Biochemist: What is the target, and where does the binder sit? These are the starting sequences.

Target: MAHRLIWSTRATADLQRIAQYIKRDSAATAEIVLTKVTGLVRRLQRFPLSGRIVPEWEQVAYREIIVYDYRIIYKVGLDTASIITIMHARRRFPKRPPRVRFPS

Nanobody: QVQLQESGGGLVQAGGSLRLSCVASGRSLSGDSSVWFRQAPGKERKFVAAIVLEVILYAESVKGRFTISRDNAKNTVHLQMNSLKPEDTAVYYCHSRDFSTGDPYWGKGTQVTVSS

In silico complex, binder last:
């Protein structure tokens, strides 16, 4: 049974911003990073609980996977895995889950 | 089994245009990465252009001249190559990666030759 993968508009924008930043040095490297990130995210369809629980927040539905220097924050629903945001691992962790929008 | 087949290569005068196509069979390209690489004789394979999710990327040497696109209904990725230069001469390879397994798939390549 596979969960439905949903990207928030914020997470999509974060990925685009990361790609734009990396491609200033190398577009080939940006492609490798994007491919790895999206590939790992797609695995959440079959393995939605594979990321660790975000310990800073009360809601146990929020989980993360780490790839390179980025944290990919997602929320596990009944039949969905929703990608909330992608942030640099060295960035100060927010005290509350960010509110995000999803395209229909 | 997954197969990628490139077409549209050939001989063209500098300043001319070619449109490459990569047709996939055995799997849908929807949701996968779709990448063009090229390899000149005696050189390493180099990145040209990619679509990953909705992000489009171009190598600096082709930016503004080449356009990558994907037609999901036909399971095809295109590379429109304009203002061609002799430096663009290479075998062009289509590449896709299975999002579930991470397995890469490569086409056999199509030759592009740009004469001055």

Structural biologist: It is a RelE/ParE family toxin from a type II toxin-antitoxin system of Longimicrobium sp. The site is mostly helical. The nanobody's CDR2 covers target Trp7, Gln16, Ala30 and Leu34, while CDR1 and CDR3 reach target Glu31, Thr35 and Arg42. Numbering is sequential along each chain, without an antibody scheme. All structures and binding outcomes here are computed, and none is measured.

Biochemist: The starting design is our first reference. What happens to binding with V55I?

Structural biologist: It likely goes up. In CDR2, Val55 rests against target Gln16 and Leu34. Isoleucine keeps both and also reaches Leu15 and Ala19, so its extra carbon probably fills a hydrophobic patch better. Although binder Arg97 loses contact with target Thr35, this becomes the reference.

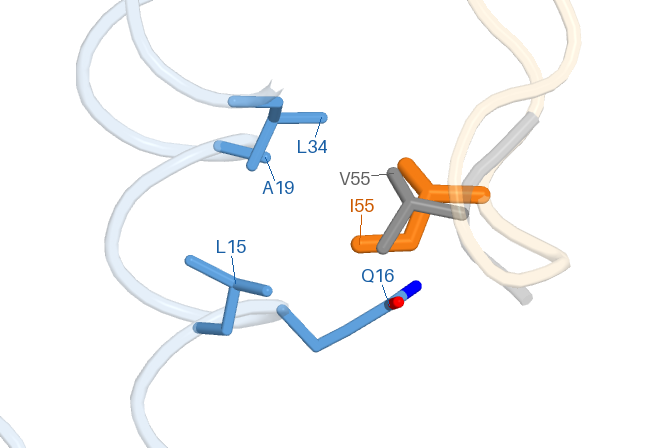
V55I beside target Leu15, Gln16, Ala19 and Leu34, with the old side chain gray, the new orange and target residues blue. Each close-up shows one of several predicted models, with close polar atoms joined by dashes; a bond that most other predictions lack is treated as absent in the text.

Biochemist: Should I prioritize V52Y/L53I/I55F/S100Q when choosing binders to make?

Structural biologist: No, predicted binding falls sharply. In the reference, binder Val52 meets target Leu34, and binder Leu53 meets target Trp7 and Thr38. The variant has no reliable pose. Two new aromatic rings may crowd CDR2, but no single mutation can be blamed.

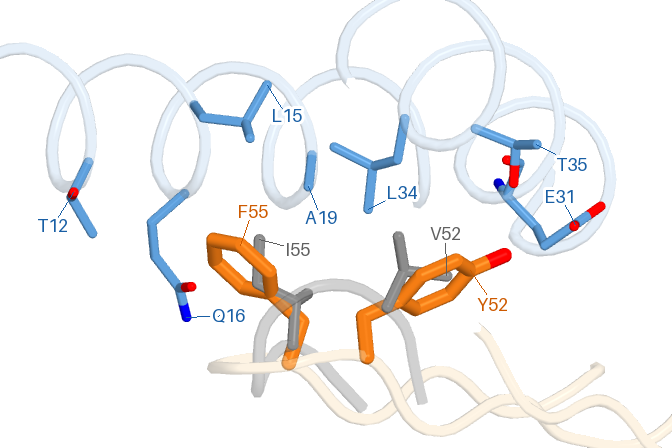
I55F and V52Y laid onto the reference pose, near target Leu15, Ala19 and Leu34.

Biochemist: Give a verdict on S33D/V52T/F99G/S100G: tighter, looser or the same?

Structural biologist: Much looser, by prediction, with no dependable placement on the target. The ring of binder Phe99, which lies against target Arg42, is removed, and position 52 becomes more polar beside target Leu34. Two glycines could also make CDR3 floppy. The reference stays.

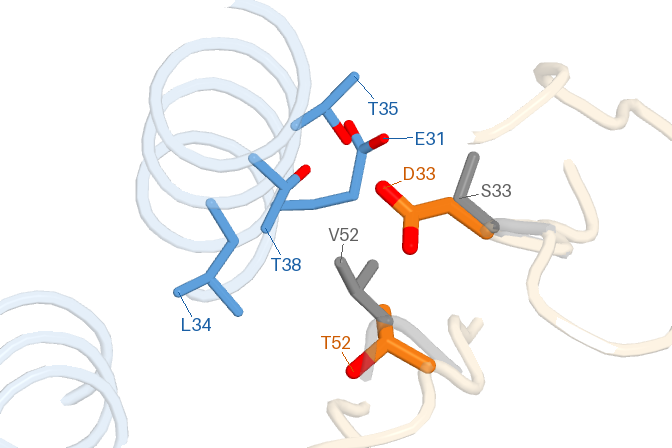
V52T and S33D laid onto the reference pose, near target Glu31, Leu34 and Thr35.

Biochemist: Does L57I bind more tightly or more loosely than the reference?

Structural biologist: Neither; it is expected to bind about as well. This CDR2 residue keeps target Ala30 and Glu31 while trading Lys23 for Ala27 and Leu34. Either aliphatic shape seems to fit, and Leu57 stays.

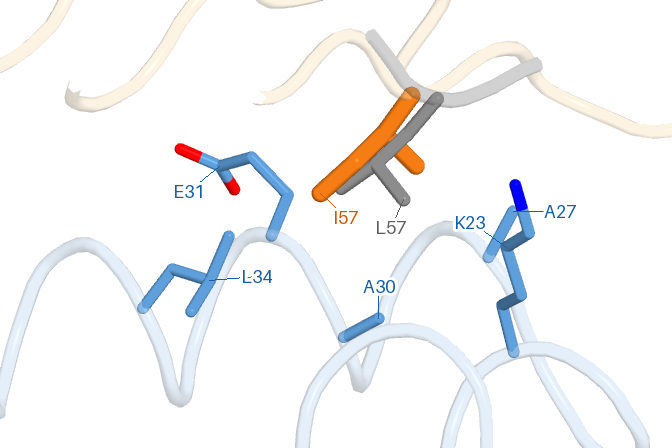
L57I among target Lys23, Ala27, Ala30, Glu31 and Leu34.

Biochemist: What does F99P do to binding?

Structural biologist: It likely improves it. Proline still lies against target Arg42, though phenylalanine's backbone hydrogen bond to it disappears. Elsewhere, binder Ser33 gains packing and a hydrogen bond with target Thr35. Proline may restrain CDR3 in a way that helps CDR1 settle. This is the new reference.

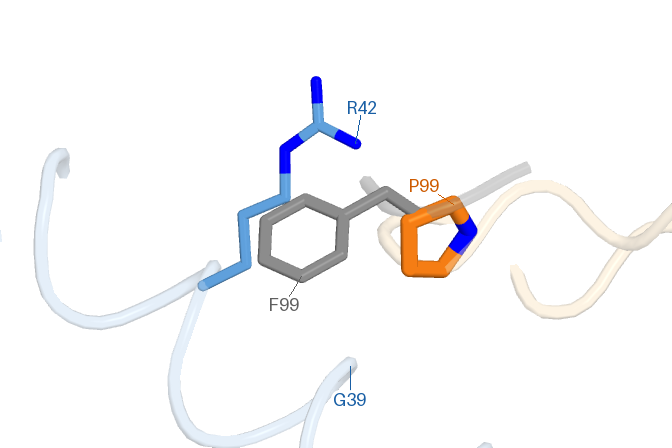
F99P near target Gly39 and Arg42, with the old binder laid onto the new pose.

Biochemist: Should I prioritize P99S?

Structural biologist: No, computed binding falls. Serine forms a hydrogen bond with target Arg42 in place of proline's packing. That suggests nonpolar contact with the arginine is worth more here than a small polar partner. Pro99 stays.

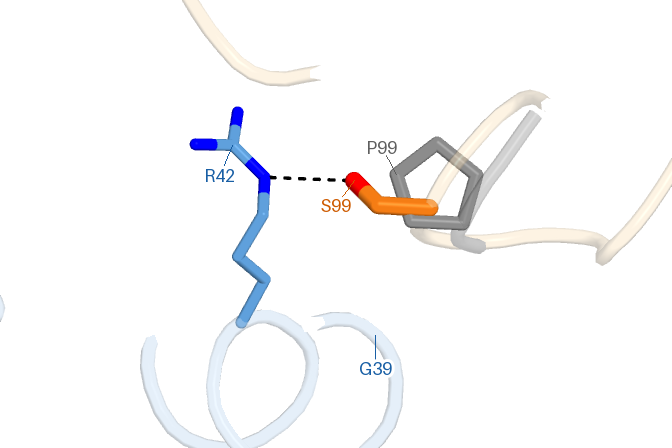
P99S beside target Gly39 and Arg42.

Biochemist: What is the verdict on G31D/S33A/G102Q?

Structural biologist: Looser, in the predictions, so it is set aside. Binder Asp31 makes a salt bridge to target Arg42, which glycine only grazes, and binder Gln102 just brushes target Thr35 and Gly39. Binder Ala33 still touches Thr35 but lacks serine's hydrogen bond. That loss could be the cost, though this step doesn't isolate it.

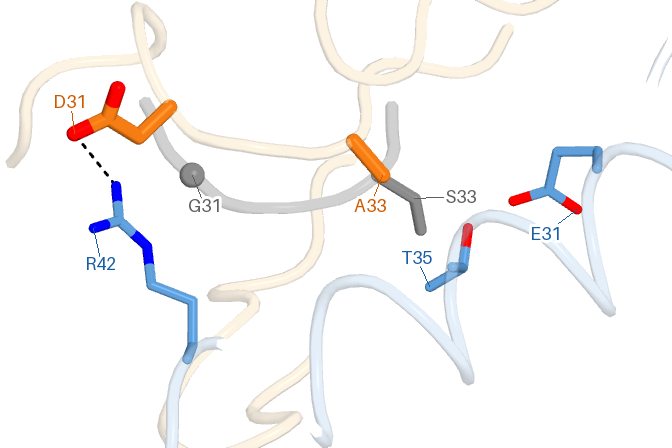
S33A and G31D with target Glu31, Thr35 and Arg42.

Biochemist: Does V35H/V52N/P99Y hold on more tightly or more loosely?

Structural biologist: Far more loosely, as modelled, and no convincing pose emerges. In the reference, which stays, binder Val35, Val52 and Pro99 meet target Glu31, Leu34 and Arg42, respectively. Added bulk at 35 and 99, or a polar amide facing leucine, could spoil that fit.

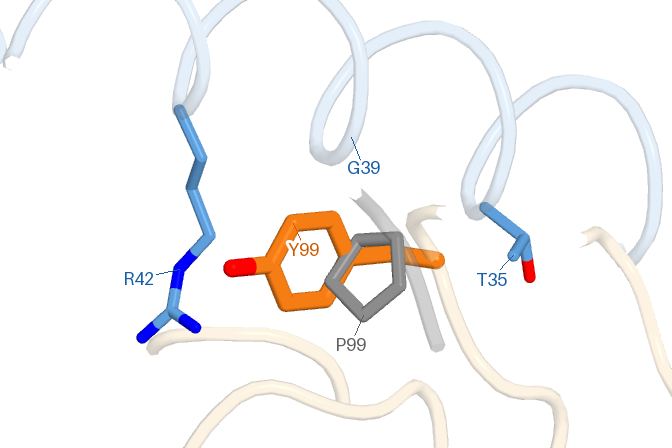
P99Y near target Thr35, Gly39 and Arg42.

Biochemist: What happens to binding with L57F?

Structural biologist: It likely drops a long way. Leucine touches target Lys23, Ala30 and Glu31, whereas phenylalanine reaches only Leu34. Binder Phe47 and Ala50 also lose target Glu31, and binder Pro99 loses target Arg42. Since isoleucine is tolerated, the ring's size or shape probably unseats the interface. Leu57 stays.

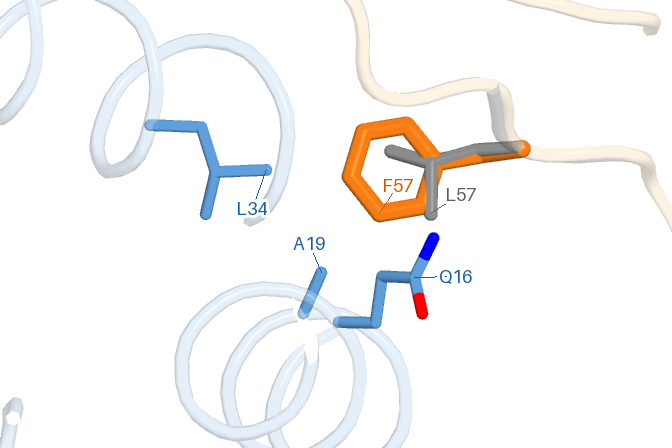
L57F near target Gln16, Ala19 and Leu34, with the old binder laid onto the new pose.

Biochemist: Does S100D deserve priority?

Structural biologist: Not particularly; predicted binding is about unchanged. This CDR3 position keeps its backbone hydrogen bond to target Arg43 and adds a salt bridge to target Arg46. The cost of taking water away from the charges may offset their attraction. Ser100 stays.

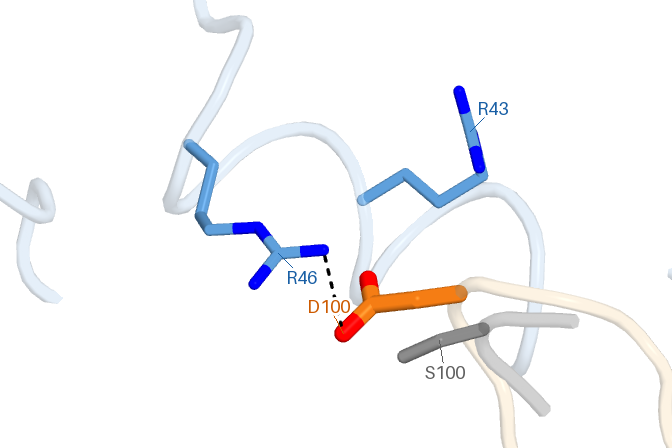
S100D with target Arg43 and Arg46.

Biochemist: And G31D alone: tighter, looser or the same?

Structural biologist: About the same, by prediction, so the reference holds. Aspartate turns a glancing contact with target Arg42 into packing and a salt bridge, without evident benefit. The earlier G31D/S33A/G102Q loss therefore probably comes from the other two mutations or from the combination.

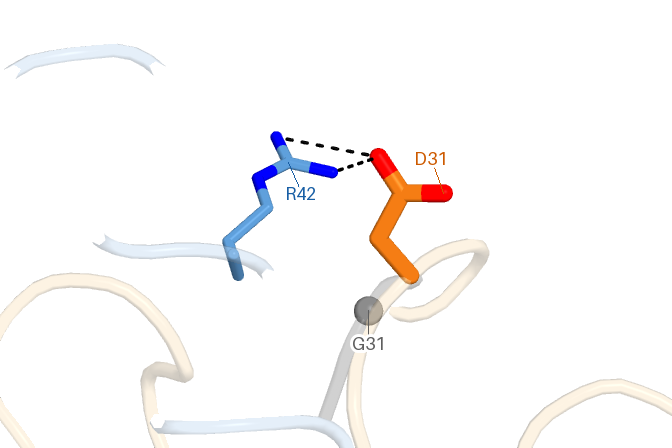
G31D beside target Arg42.

Biochemist: Does L29V/P99F/G102Q bind more tightly or more loosely than the reference?

Structural biologist: More tightly, as computed, and all three carry forward. Binder position 29 has no lasting target contact before or after, and the restored Phe99 lies against target Arg42 as proline does. Binder Gly102 only skims target Arg43, whereas Gln102 rests on target Gly39 and Arg42. That added surface may help, but the credit belongs to the set.

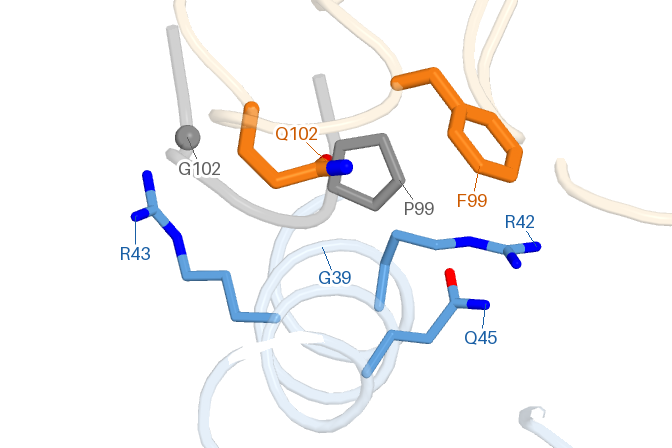
P99F and G102Q near target Gly39, Arg42 and Arg43, with the old binder laid onto the new pose.

Biochemist: How does binding respond to E54T?

Structural biologist: It likely goes down, so CDR2 keeps Glu54. The glutamate has no persistent target contact, and threonine hardly reaches target Thr12, so local contacts explain little. Binder Lys63 does come near target Lys23, and losing a negative charge may be unfavorable against this rather basic site.

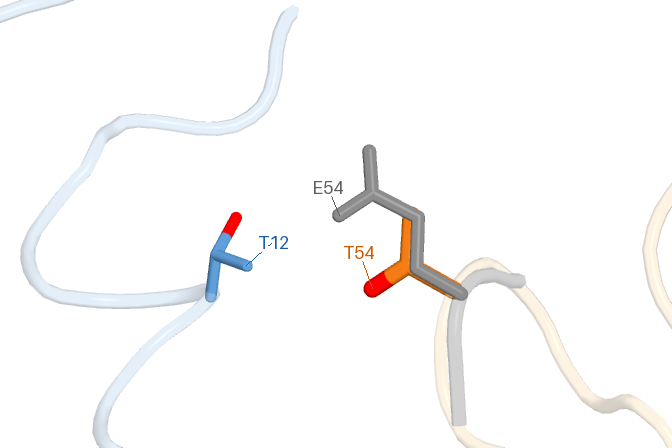
E54T near target Thr12.

Biochemist: Should I prioritize V35Y/V52I/I55Q/S100K?

Structural biologist: No, expected binding falls steeply, and the variant cannot be placed reliably. Glutamine would bring a polar group to target Leu15, Ala19 and Leu34, lysine a like charge near target Arg46, and tyrosine bulk beside target Glu31. Any of these might contribute. The reference stays.

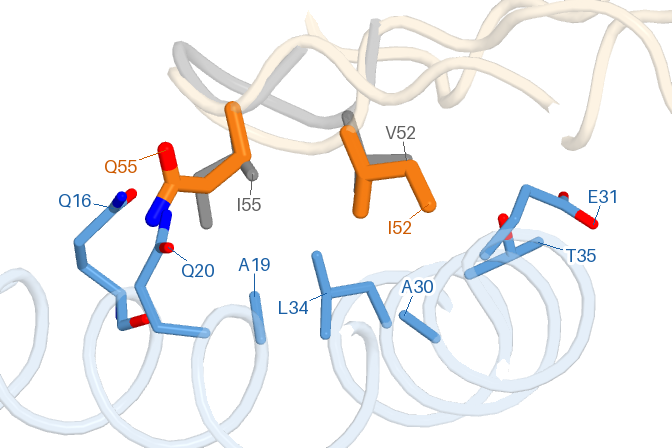
I55Q and V52I laid onto the reference pose, near target Gln16, Ala19 and Leu34.

Biochemist: Give a verdict on G31D/D32M/V35T/S100D.

Structural biologist: Tighter, in the predictions, and it becomes the reference. Binder Asp32's salt bridge to target Arg42 goes, and methionine makes no steady contact, but binder Asp31 and Asp100 now both pair with that arginine. The pose shifts: binder Thr35 only grazes target Glu31, while binder Ser33 gains a hydrogen bond to it.

Binder Phe47, Val52 and Ile55 lose some packing, and binder Arg27 approaches the like charge of target Arg42. Neither aspartate helps alone in an earlier reference, so any benefit from them probably depends on their neighbors.

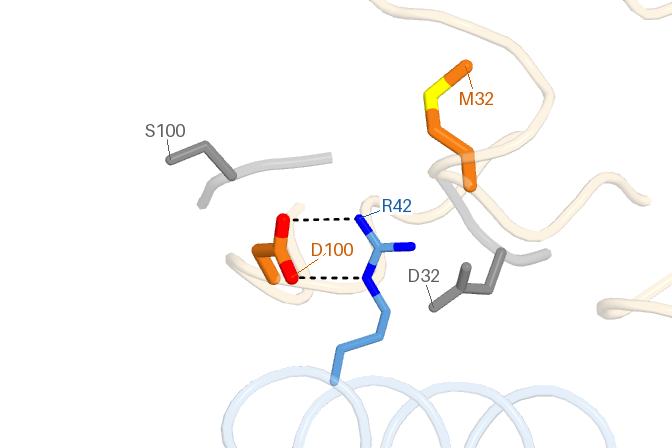
S100D and D32M with target Arg42, with the old binder laid onto the new pose.

Biochemist: Does S30A/D31Y/T35H/I55Y bind more tightly or more loosely?

Structural biologist: Much more loosely, as modelled, so it is dropped. Binder Tyr31 touches target Arg42 but cannot keep the salt bridge. Binder His35 hydrogen-bonds to target Glu31, while binder Ser33 loses its hold there. Binder Tyr55 gains target Trp7 and Thr12 but leaves Leu34. The new contacts apparently don't make up for the old.

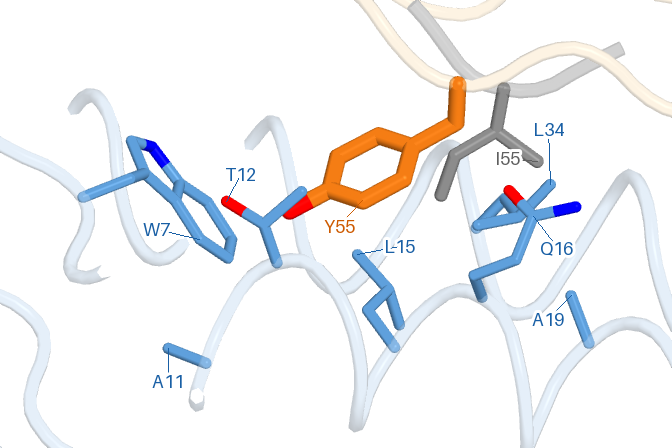
I55Y among target Trp7, Thr12, Leu15, Gln16 and Leu34.

Biochemist: Which design comes out best overall?

Structural biologist: The one carrying L29V/G31D/D32M/V35T/V55I/S100D/G102Q. It has a confidently modelled interface and is predicted to bind far better than the start.

Final sequence: QVQLQESGGGLVQAGGSLRLSCVASGRSVSDMSSTWFRQAPGKERKFVAAIVLEIILYAESVKGRFTISRDNAKNTVHLQMNSLKPEDTAVYYCHSRDFDTQDPYWGKGTQVTVSS

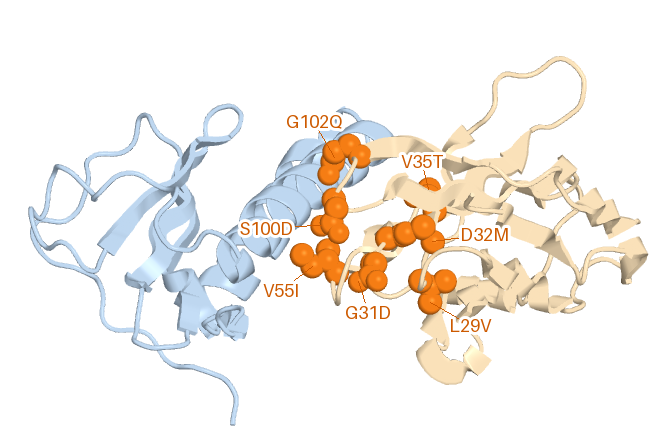
The final complex, with the target pale blue, the binder pale orange and side chains that differ from the start as orange spheres.

Biochemist: What does this target want from a binder?

Structural biologist: The predictions favor aliphatic side chains in CDR2: Val52 against target Leu34, Leu53 against target Trp7 and Thr38, Ile55 against target Leu15 and Leu34, and leucine or isoleucine at 57 beside target Ala30.

Around target Arg42, they favor a packing residue at binder position 99, phenylalanine or proline depending on context, with binder Asp31 and Asp100 in the final combination. Target Glu31 and Thr35 take polar partners: binder Ser33 hydrogen-bonds to both, binder Arg97 pairs with the glutamate, and binder Gln102 reaches the threonine's backbone.

They disfavor phenylalanine at binder position 57, serine at 99 and threonine at 54. Rings at 35 or 55 and replacements of Val52 also fare poorly, though only ever alongside other mutations. An added salt bridge alone does not improve predicted binding in either case tried.